Biochemist: The target is a DUF4224 domain-containing protein from Burkholderiaceae.

Target sequence: MTERLLSEADLVRVTGKKRYGKQAEWFKATFGIDVVTAANGAVIMTWSTFESLQAKKAGLAGDAPGTRERPALRSVHRAA

Starting minibinder: SPSVEEVIITIQRALNFLFRNPKALKAGRRILRLLEELKKKFPGELGKNIEIVMRNMRGIMAANAGKERELSPAEAQEEEEIRAALKELIARA

Backbone model:
């Protein structure tokens, strides 16, 4: 169990949203999932979960014109 | 007793497993049974988060209803490890 959580800075970076509620909405809109949250509304997510969501969406987006992105330096999959 | 972070990480491992193996419906049901037991131990915010994971898993399983796929030995071992981790949390709660 050596999982690492996305930090608040990570969440801002990957979602492009500063507000907790908007981050949760972004995950719902982008991946179709309801996120786990802390009492204050902050999204709690491991990097491995995030990577799994990206991989799943990339597989679904494989019906699109062959674009496939991995999480690296940019926000994920908003351009699809 | 287990920490909030430990529980959260473990239930996300369970969800990740089903994301990677969306047609492993029997495994999903076995894991869901353990998540239900774990939720009974944590009625507050943590219980709500366990229910959120369960709802996400049920959604994946519903989308793949009738499409059962057998797990490879490696995937079956991963399921066993996840279920063992869940059982340990239940026992410690």
């Amino acid at each position: 169990m050596t999982e690492r959580l996305l930090s608040e800075a990570d969440l801002v970076r990957v979602t492009g949203k500063k507000r907790y509620g908007k981050q949760a909405e972004w995950f719902k809109a982008t991946f179709g999932i309801d996120v786990v949250t802390a009492a204050n509304g902050a999204v709690i997510m491991t990097w491995s979960t995030f990577e799994s969501l990206q991989a799943k969406k990339a597989g679904l987006a494989g019906d699109a014109p062959g674009t496939r992105e991995r999480p690296a330096l940019r926000s994920v999959h908003r351009a699809a | 007793s287990p920490s909030v972070e430990e529980v959260i990480i473990t239930i996300q491992r369970a969800l990740n497993f089903l994301f990677r193996n969306p047609k492993a419906l029997k495994a999903g049901r076995r894991i869901l049974r353990l998540l239900e037991e774990l939720k009974k131990k944590f009625p507050g915010e943590l219980g709500k988060n366990i229910e959120i994971v369960m709802r996400n898993m049920r959604g994946i399983m519903a989308a793949n209803a009738g499409k059962e796929r057998e797990l490879s030995p490696a995937e079956a071992q991963e399921e066993e490890e996840i279920r063992a981790a869940l059982k340990e949390l239940i026992a410690r709660a």

Structural biologist: The structures and outcomes are all predictions, with no measured affinities behind them.

Biochemist: The first candidate is p.Arg13Met/p.Asn16Gln, in the binder's first helix. What happens?

Structural biologist: Arg13 grazes target Glu3, while Asn16 hydrogen-bonds to target Ser48 and rests against Thr49. The pair ranks lower than the start and has no reliable placement. Longer glutamine may fit that polar site poorly, but either edit could be responsible.

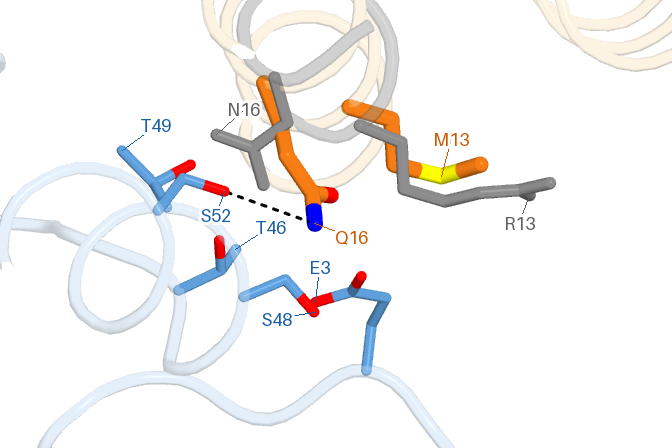
The p.Arg13Met/p.Asn16Gln edits, with old side chains gray, new ones orange, and target Glu3, Ser48 and Thr49 blue. Dashes in these pictures mark polar contacts in a single prediction; only those that persist from model to model count as bonds in the text.

Biochemist: What about p.Gln12Asn, in the same helix?

Structural biologist: Gln12 hydrogen-bonds to the target backbone at Ile44 and Thr46 and lies against Met45 and Thr46. Shortening it is expected to hurt. The binder's position becomes uncertain, perhaps because asparagine cannot reach that backbone and offers little packing in exchange.

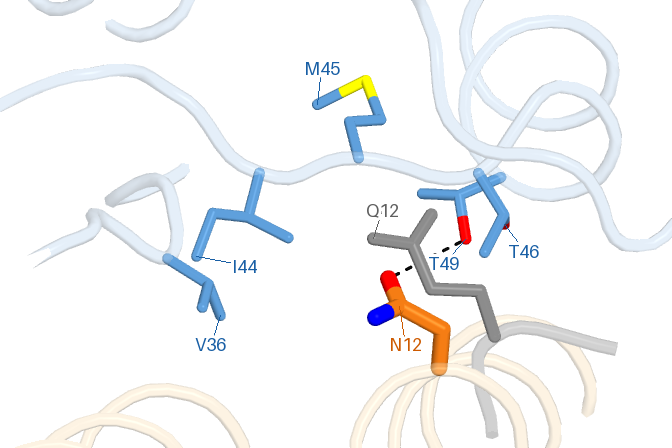
The p.Gln12Asn edit beside target Ile44, Met45 and Thr46.

Biochemist: And p.Gln12Leu/p.Glu45Gln?

Structural biologist: That replaces the same glutamine along with Glu45, which brushes target Ala39 from the third helix. It is predicted to bind much more tightly and becomes the running best. Leu12 nestles against target Val36 and Thr46, while Gln45 hydrogen-bonds to both the backbone and side chain of target Thr37. Nonpolar packing and the new bonds may both contribute, but their shares cannot be separated.

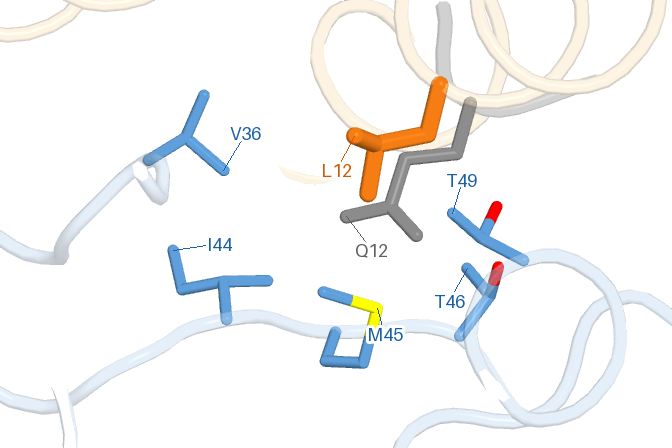
The p.Gln12Leu edit with target Val36, Ile44 and Thr46.

Biochemist: With those carried forward, how does p.Asn49Glu/p.Asn56His fare?

Structural biologist: Both third-helix asparagines hydrogen-bond to the target backbone, Asn49 at Thr37 and Asn56 at Asp34, and Asn49 also touches target Val36. The candidate comes out far behind in the prediction, without a dependable binding geometry. Short, neutral amides may suit this close approach better than charged or bulkier groups.

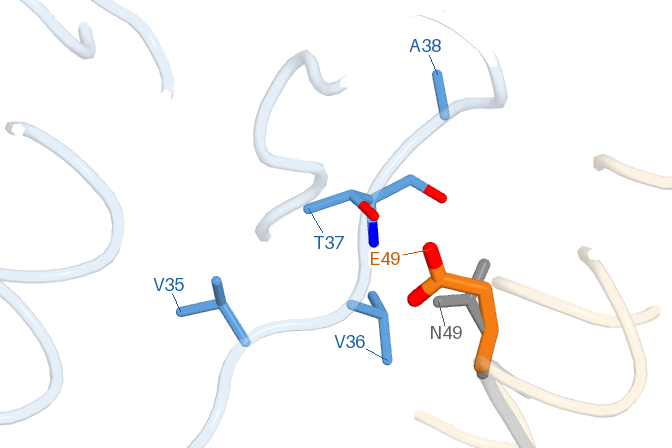
The p.Asn49Glu edit, overlaid on the earlier design's pose, near target Val36 and Thr37.

Biochemist: What does p.Ile52Trp do?

Structural biologist: Ile52 sits between those asparagines, against target Asp34 and Val36. Tryptophan ranks far lower, and no convincing complex emerges. Its large ring probably lacks room there.

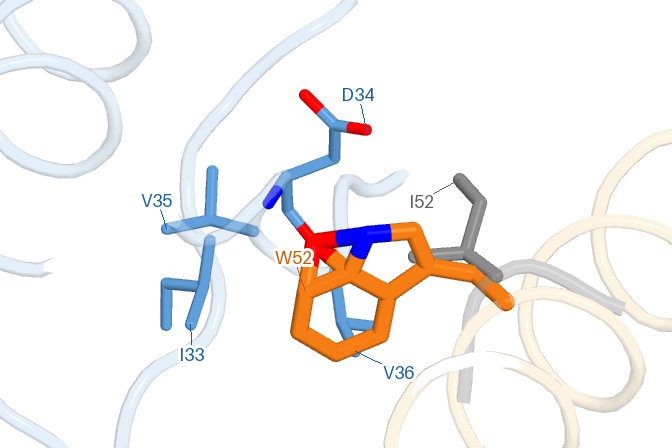
The p.Ile52Trp edit beside target Asp34 and Val36.

Biochemist: Back in the first helix, what about p.Arg20Thr?

Structural biologist: Arg20 only skims target Ser52. The edit is expected to hurt badly. Threonine skims that serine too, but the binder shifts and its Asn16 loses packing against target Thr49. The local contacts do not explain so large an effect.

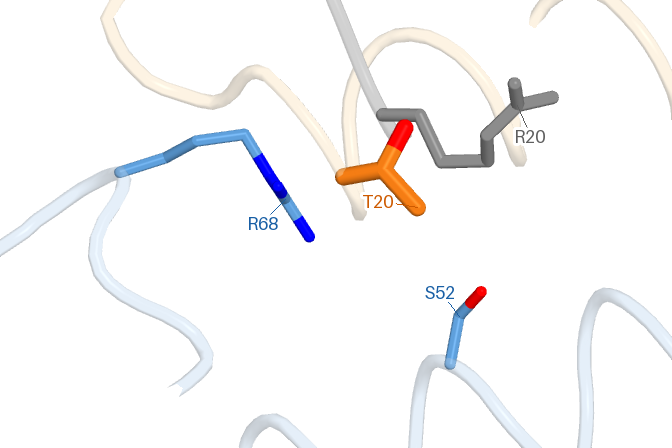
The p.Arg20Thr edit with target Ser52 and Arg68.

Biochemist: How does p.Leu12Ile compare?

Structural biologist: Leu12 touches target Val36 and Thr46. Its isomer is predicted to bind more weakly, despite keeping both contacts and adding target Ile44. Branching next to the backbone may fit this helical position less comfortably.

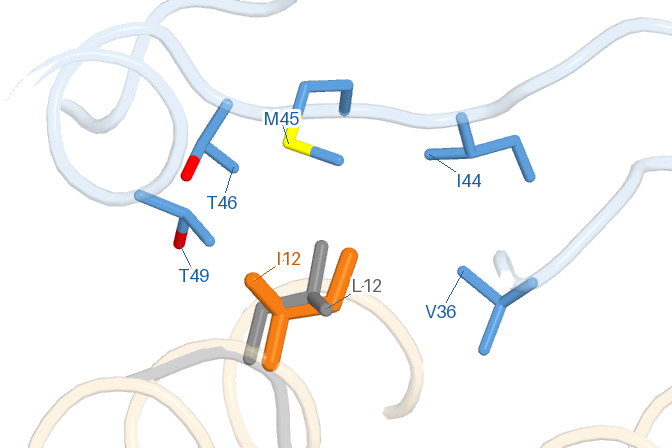
The p.Leu12Ile edit among target Val36, Ile44 and Thr46.

Biochemist: And p.Phe19Asn?

Structural biologist: Phe19, in the first helix, lies against target Ile33, Thr49 and Leu53. This candidate ranks far lower. Asparagine makes only glancing contact with target Ser52, Leu53 and Lys56, although binder Asn56 gains target Ile33. A small polar group probably covers this partly hydrophobic patch poorly.

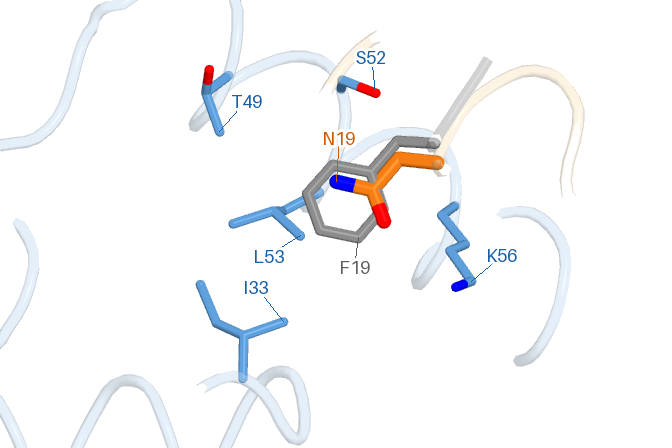
The p.Phe19Asn edit with target Ile33, Ser52, Leu53 and Lys56.

Biochemist: What if p.Leu12Phe replaces the leucine lying against target Val36 and Thr46?

Structural biologist: The prediction is about level, so leucine stays. The ring keeps those contacts and adds target Ile44, Met45 and Thr49. Elsewhere, binder Gln45 gains target Ala39 and binder Asn56 gains target Ile33, but binder Ile52 loses target Val36. The gains and the cost of accommodating the ring may cancel.

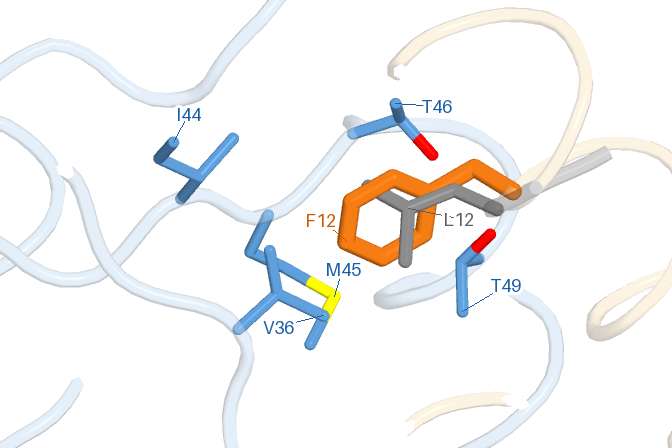
The p.Leu12Phe edit among target Val36, Ile44, Met45, Thr46 and Thr49.

Biochemist: What about p.Arg69Ile?

Structural biologist: Arg69 is in a binder loop with no persistent target contact. The ranking is essentially unchanged, and the edit is not kept. Isoleucine finds no steady partner either, which probably explains the indifference.

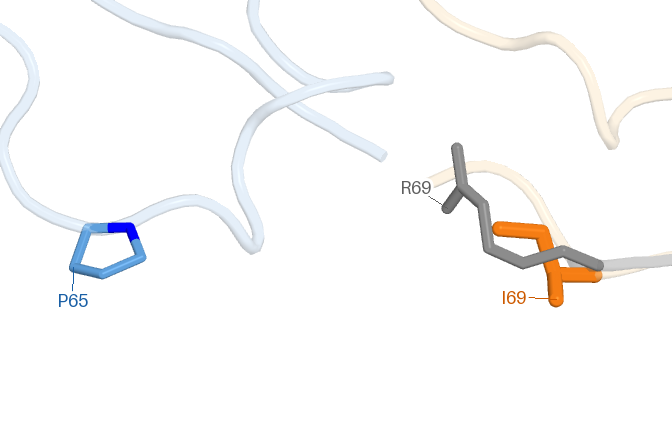
The p.Arg69Ile edit with target Pro65.

Biochemist: And p.Phe19Ile, replacing the ring that meets target Ile33, Thr49 and Leu53?

Structural biologist: It comes out far ahead in the prediction and joins the running best. Ile19 sits against target Ser52 and Leu53, binder Arg20 now presses on target Ser52, and binder Asn56 reaches target Ile33. A compact hydrophobic group may let neighboring residues settle while still covering target Leu53, which asparagine scarcely does.

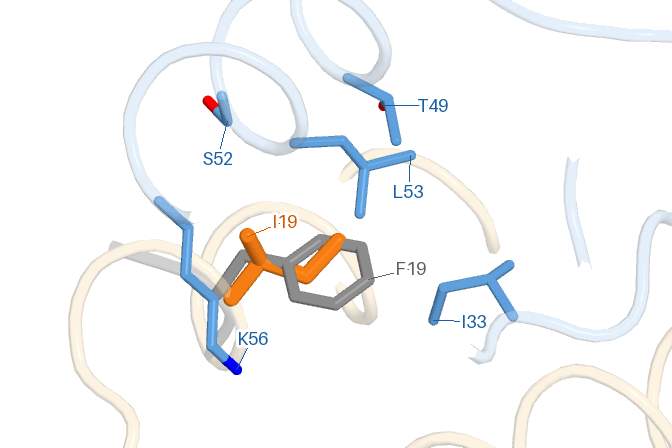
The p.Phe19Ile edit beside target Ile33, Ser52 and Leu53.

Biochemist: From there, how does p.Ile9Gly/p.Asn49Met do?

Structural biologist: Ile9, in the first helix, touches target Glu3, while Asn49 meets target Val36 and bonds to the Thr37 backbone. The pair is expected to hurt. Glycine hardly reaches Glu3. Methionine contacts target Val36 and Ile44 without the backbone bond, and binder Gln45 loses a bond to Thr37 too. Lost hydrogen bonds, a more flexible helix, or both could be responsible.

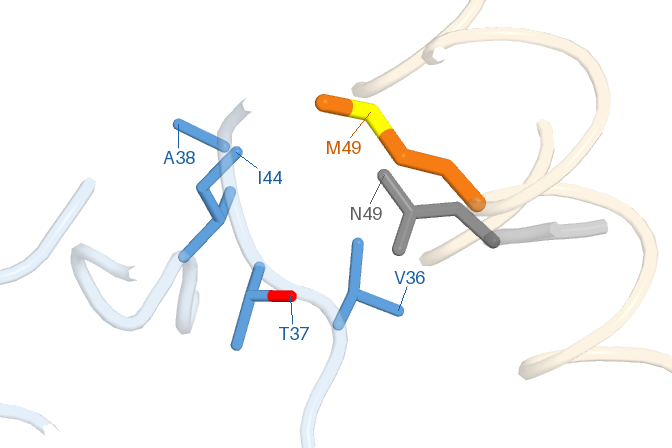
The p.Asn49Met edit with target Val36, Thr37 and Ile44.

Biochemist: What happens with p.Leu12Phe/p.Asn56Glu?

Structural biologist: Leu12 meets target Val36 and Thr46, while Asn56 touches target Ile33 and Asp34 and bonds to the latter's backbone. The candidate ranks lower. Phenylalanine again spreads over more of the target, and glutamate keeps asparagine's contacts but puts negative charge beside Asp34. Repulsion is the likelier cause, since phenylalanine alone is neutral in the earlier background.

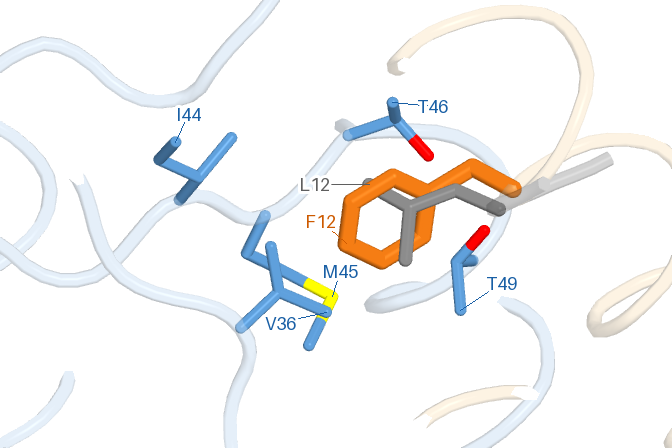
The p.Leu12Phe edit with target Val36, Met45 and Thr46.

Biochemist: And p.Arg55Met/p.Asn56Ser?

Structural biologist: Arg55, in the third helix, forms a salt bridge with target Asp34, whose backbone accepts the bond from binder Asn56. This candidate is predicted to bind more weakly. Methionine has no lasting target contact, and serine merely grazes target Ile33 and Asp34. Losing either hold on the aspartate could account for that.

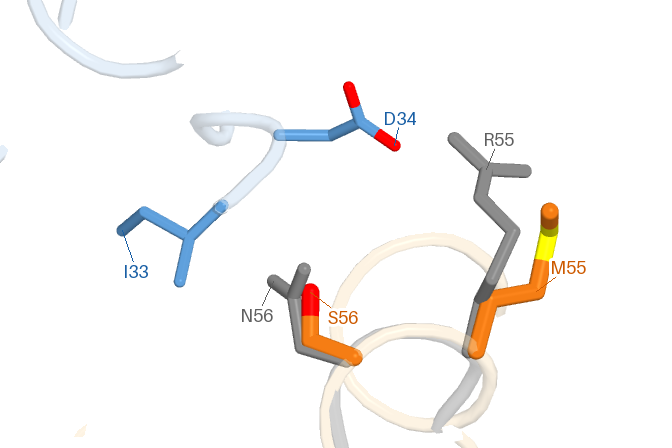
The p.Arg55Met/p.Asn56Ser edits beside target Ile33 and Asp34.

Biochemist: What about p.Asn49Phe alone?

Structural biologist: It replaces the amide that touches target Val36 and bonds to the Thr37 backbone. The candidate falls far behind in the prediction and cannot be placed with confidence. The ring cannot supply that hydrogen bond and may also crowd the site.

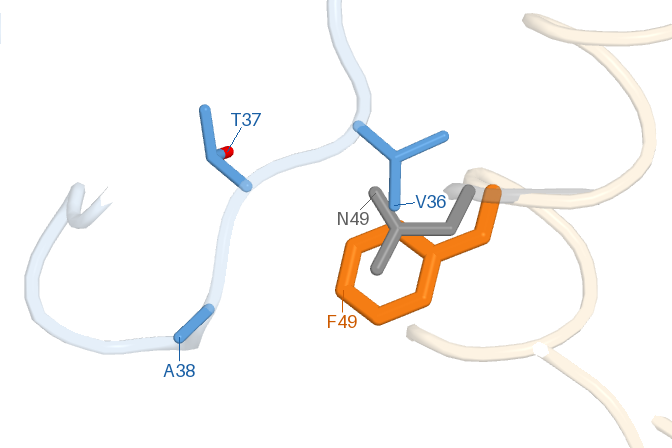
The p.Asn49Phe edit near target Val36, Thr37 and Ala38.

Biochemist: How does p.Asn16Thr/p.Arg55Lys fare?

Structural biologist: In the running best, Asn16 bonds to target Ser48 and Ser52 and touches Thr49, while Arg55 pairs with target Asp34. The candidate ranks about the same and is not adopted. Threonine touches and hydrogen-bonds to Thr49, and lysine keeps the salt bridge. Binder Arg20 gains a bond to target Ser52, while binder Leu12 loses target Thr46. Similar chemistry seems to preserve both roles.

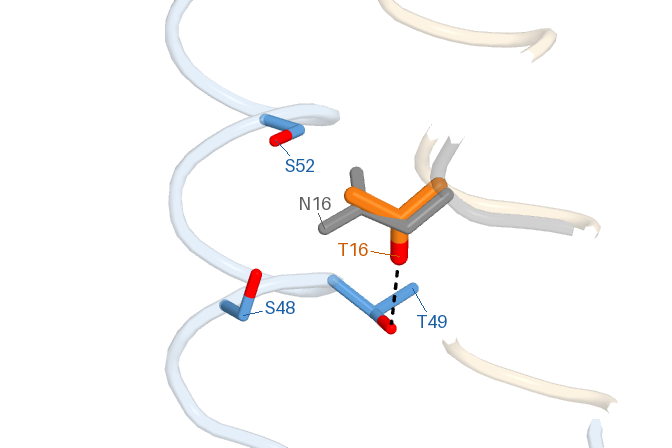
The p.Asn16Thr edit with target Ser48, Thr49 and Ser52.

Biochemist: And p.Leu12Thr/p.Asn16Gln?

Structural biologist: Leu12 covers target Val36 and Thr46, and Asn16 bonds to those two target serines. Together the edits are expected to hurt greatly. Threonine scarcely reaches target Thr46 and Thr49, and glutamine touches and bonds to target Ser48 alone. Binder Arg20 trades packing on target Ser52 for a hydrogen bond. Lost hydrophobic contact is a plausible cause, though glutamine may contribute.

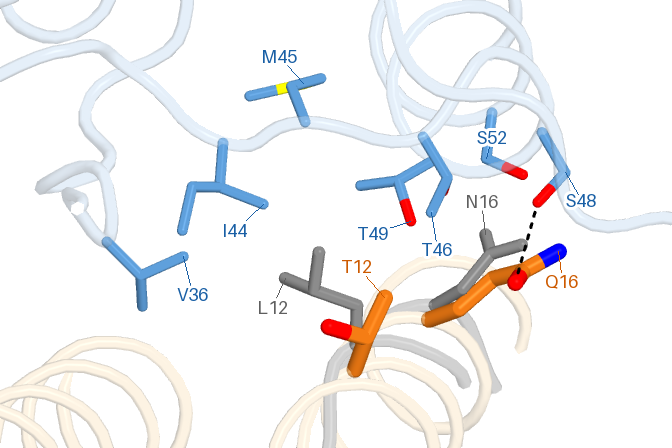
The p.Leu12Thr/p.Asn16Gln edits with target Val36, Thr46, Ser48 and Thr49.

Biochemist: What does p.Val53Ile/p.Leu86Ile do?

Structural biologist: Val53 brushes target Val36 from the third helix, while Leu86, in the fourth, has no stable target contact. The prediction hardly moves, so neither edit is kept. Ile53 meets Val36 more fully, Ile86 remains unengaged, and binder Gln45 loses target Ala38, possibly an even trade.

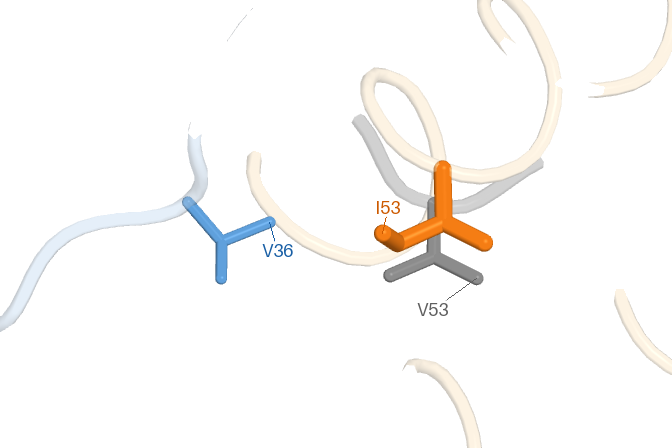
The p.Val53Ile edit beside target Val36.

Biochemist: And p.Gly47Lys/p.Ile52Thr, both in the third helix?

Structural biologist: Gly47 has no regular target partner, and Ile52 rests on target Asp34 and Val36. This candidate roughly ties with the running best, which stays. Lysine finds no partner, while threonine keeps both contacts, suggesting that compact shape matters more than hydrophobicity at position 52.

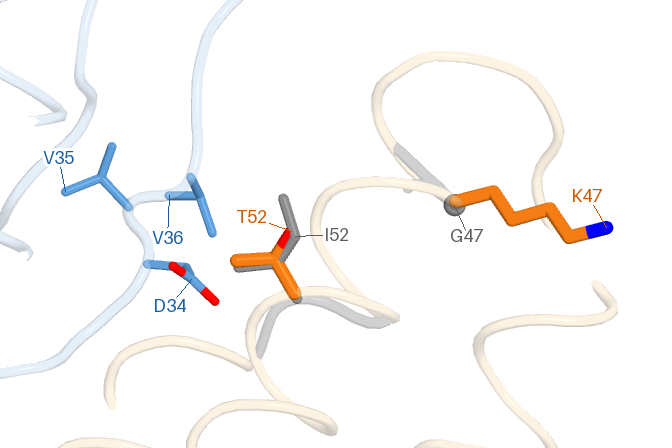
The p.Gly47Lys/p.Ile52Thr edits with target Asp34, Val35 and Val36.

Biochemist: Which design is best overall?

Structural biologist: The one carrying p.Gln12Leu/p.Phe19Ile/p.Glu45Gln. It is predicted to bind much more tightly than the start, with a confidently modelled interface.

Its sequence is: SPSVEEVIITILRALNFLIRNPKALKAGRRILRLLEELKKKFPGQLGKNIEIVMRNMRGIMAANAGKERELSPAEAQEEEEIRAALKELIARA

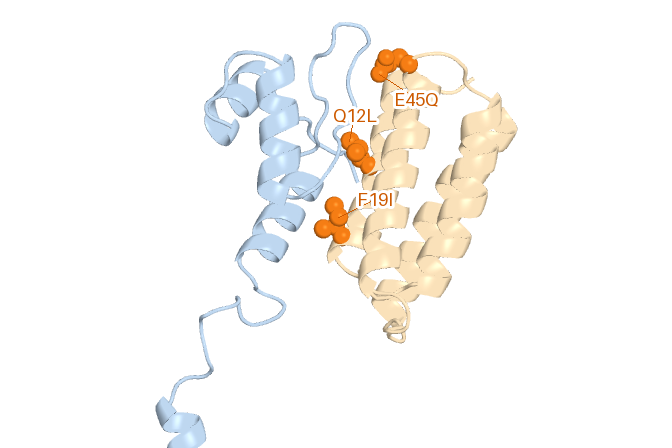
The final complex, with the target pale blue, the binder pale orange, and side chains that differ from the start as orange spheres.

Biochemist: So what does this target want from a binder?

Structural biologist: On the binder's first helix, the predictions favor two hydrophobic anchors: leucine at 12 against target Val36 and Thr46, with phenylalanine about as good, and isoleucine at 19 against target Ser52 and Leu53. Between them, position 16 suits a short hydrogen-bonding residue such as asparagine or threonine. Arginine is favored over threonine at 20.

On the third helix, they favor neutral amides, with Gln45 and Asn49 bonding to target Thr37 and Asn56 to the backbone of target Asp34. Position 52 suits a compact branched residue, and 55 a positive charge facing that aspartate.

They disfavor aromatic bulk at 49 or 52, asparagine at 12 or 19, and branching next to the backbone at 12. Judging from paired edits only, glutamine at 16 and negative charge at 56 are probably also best avoided.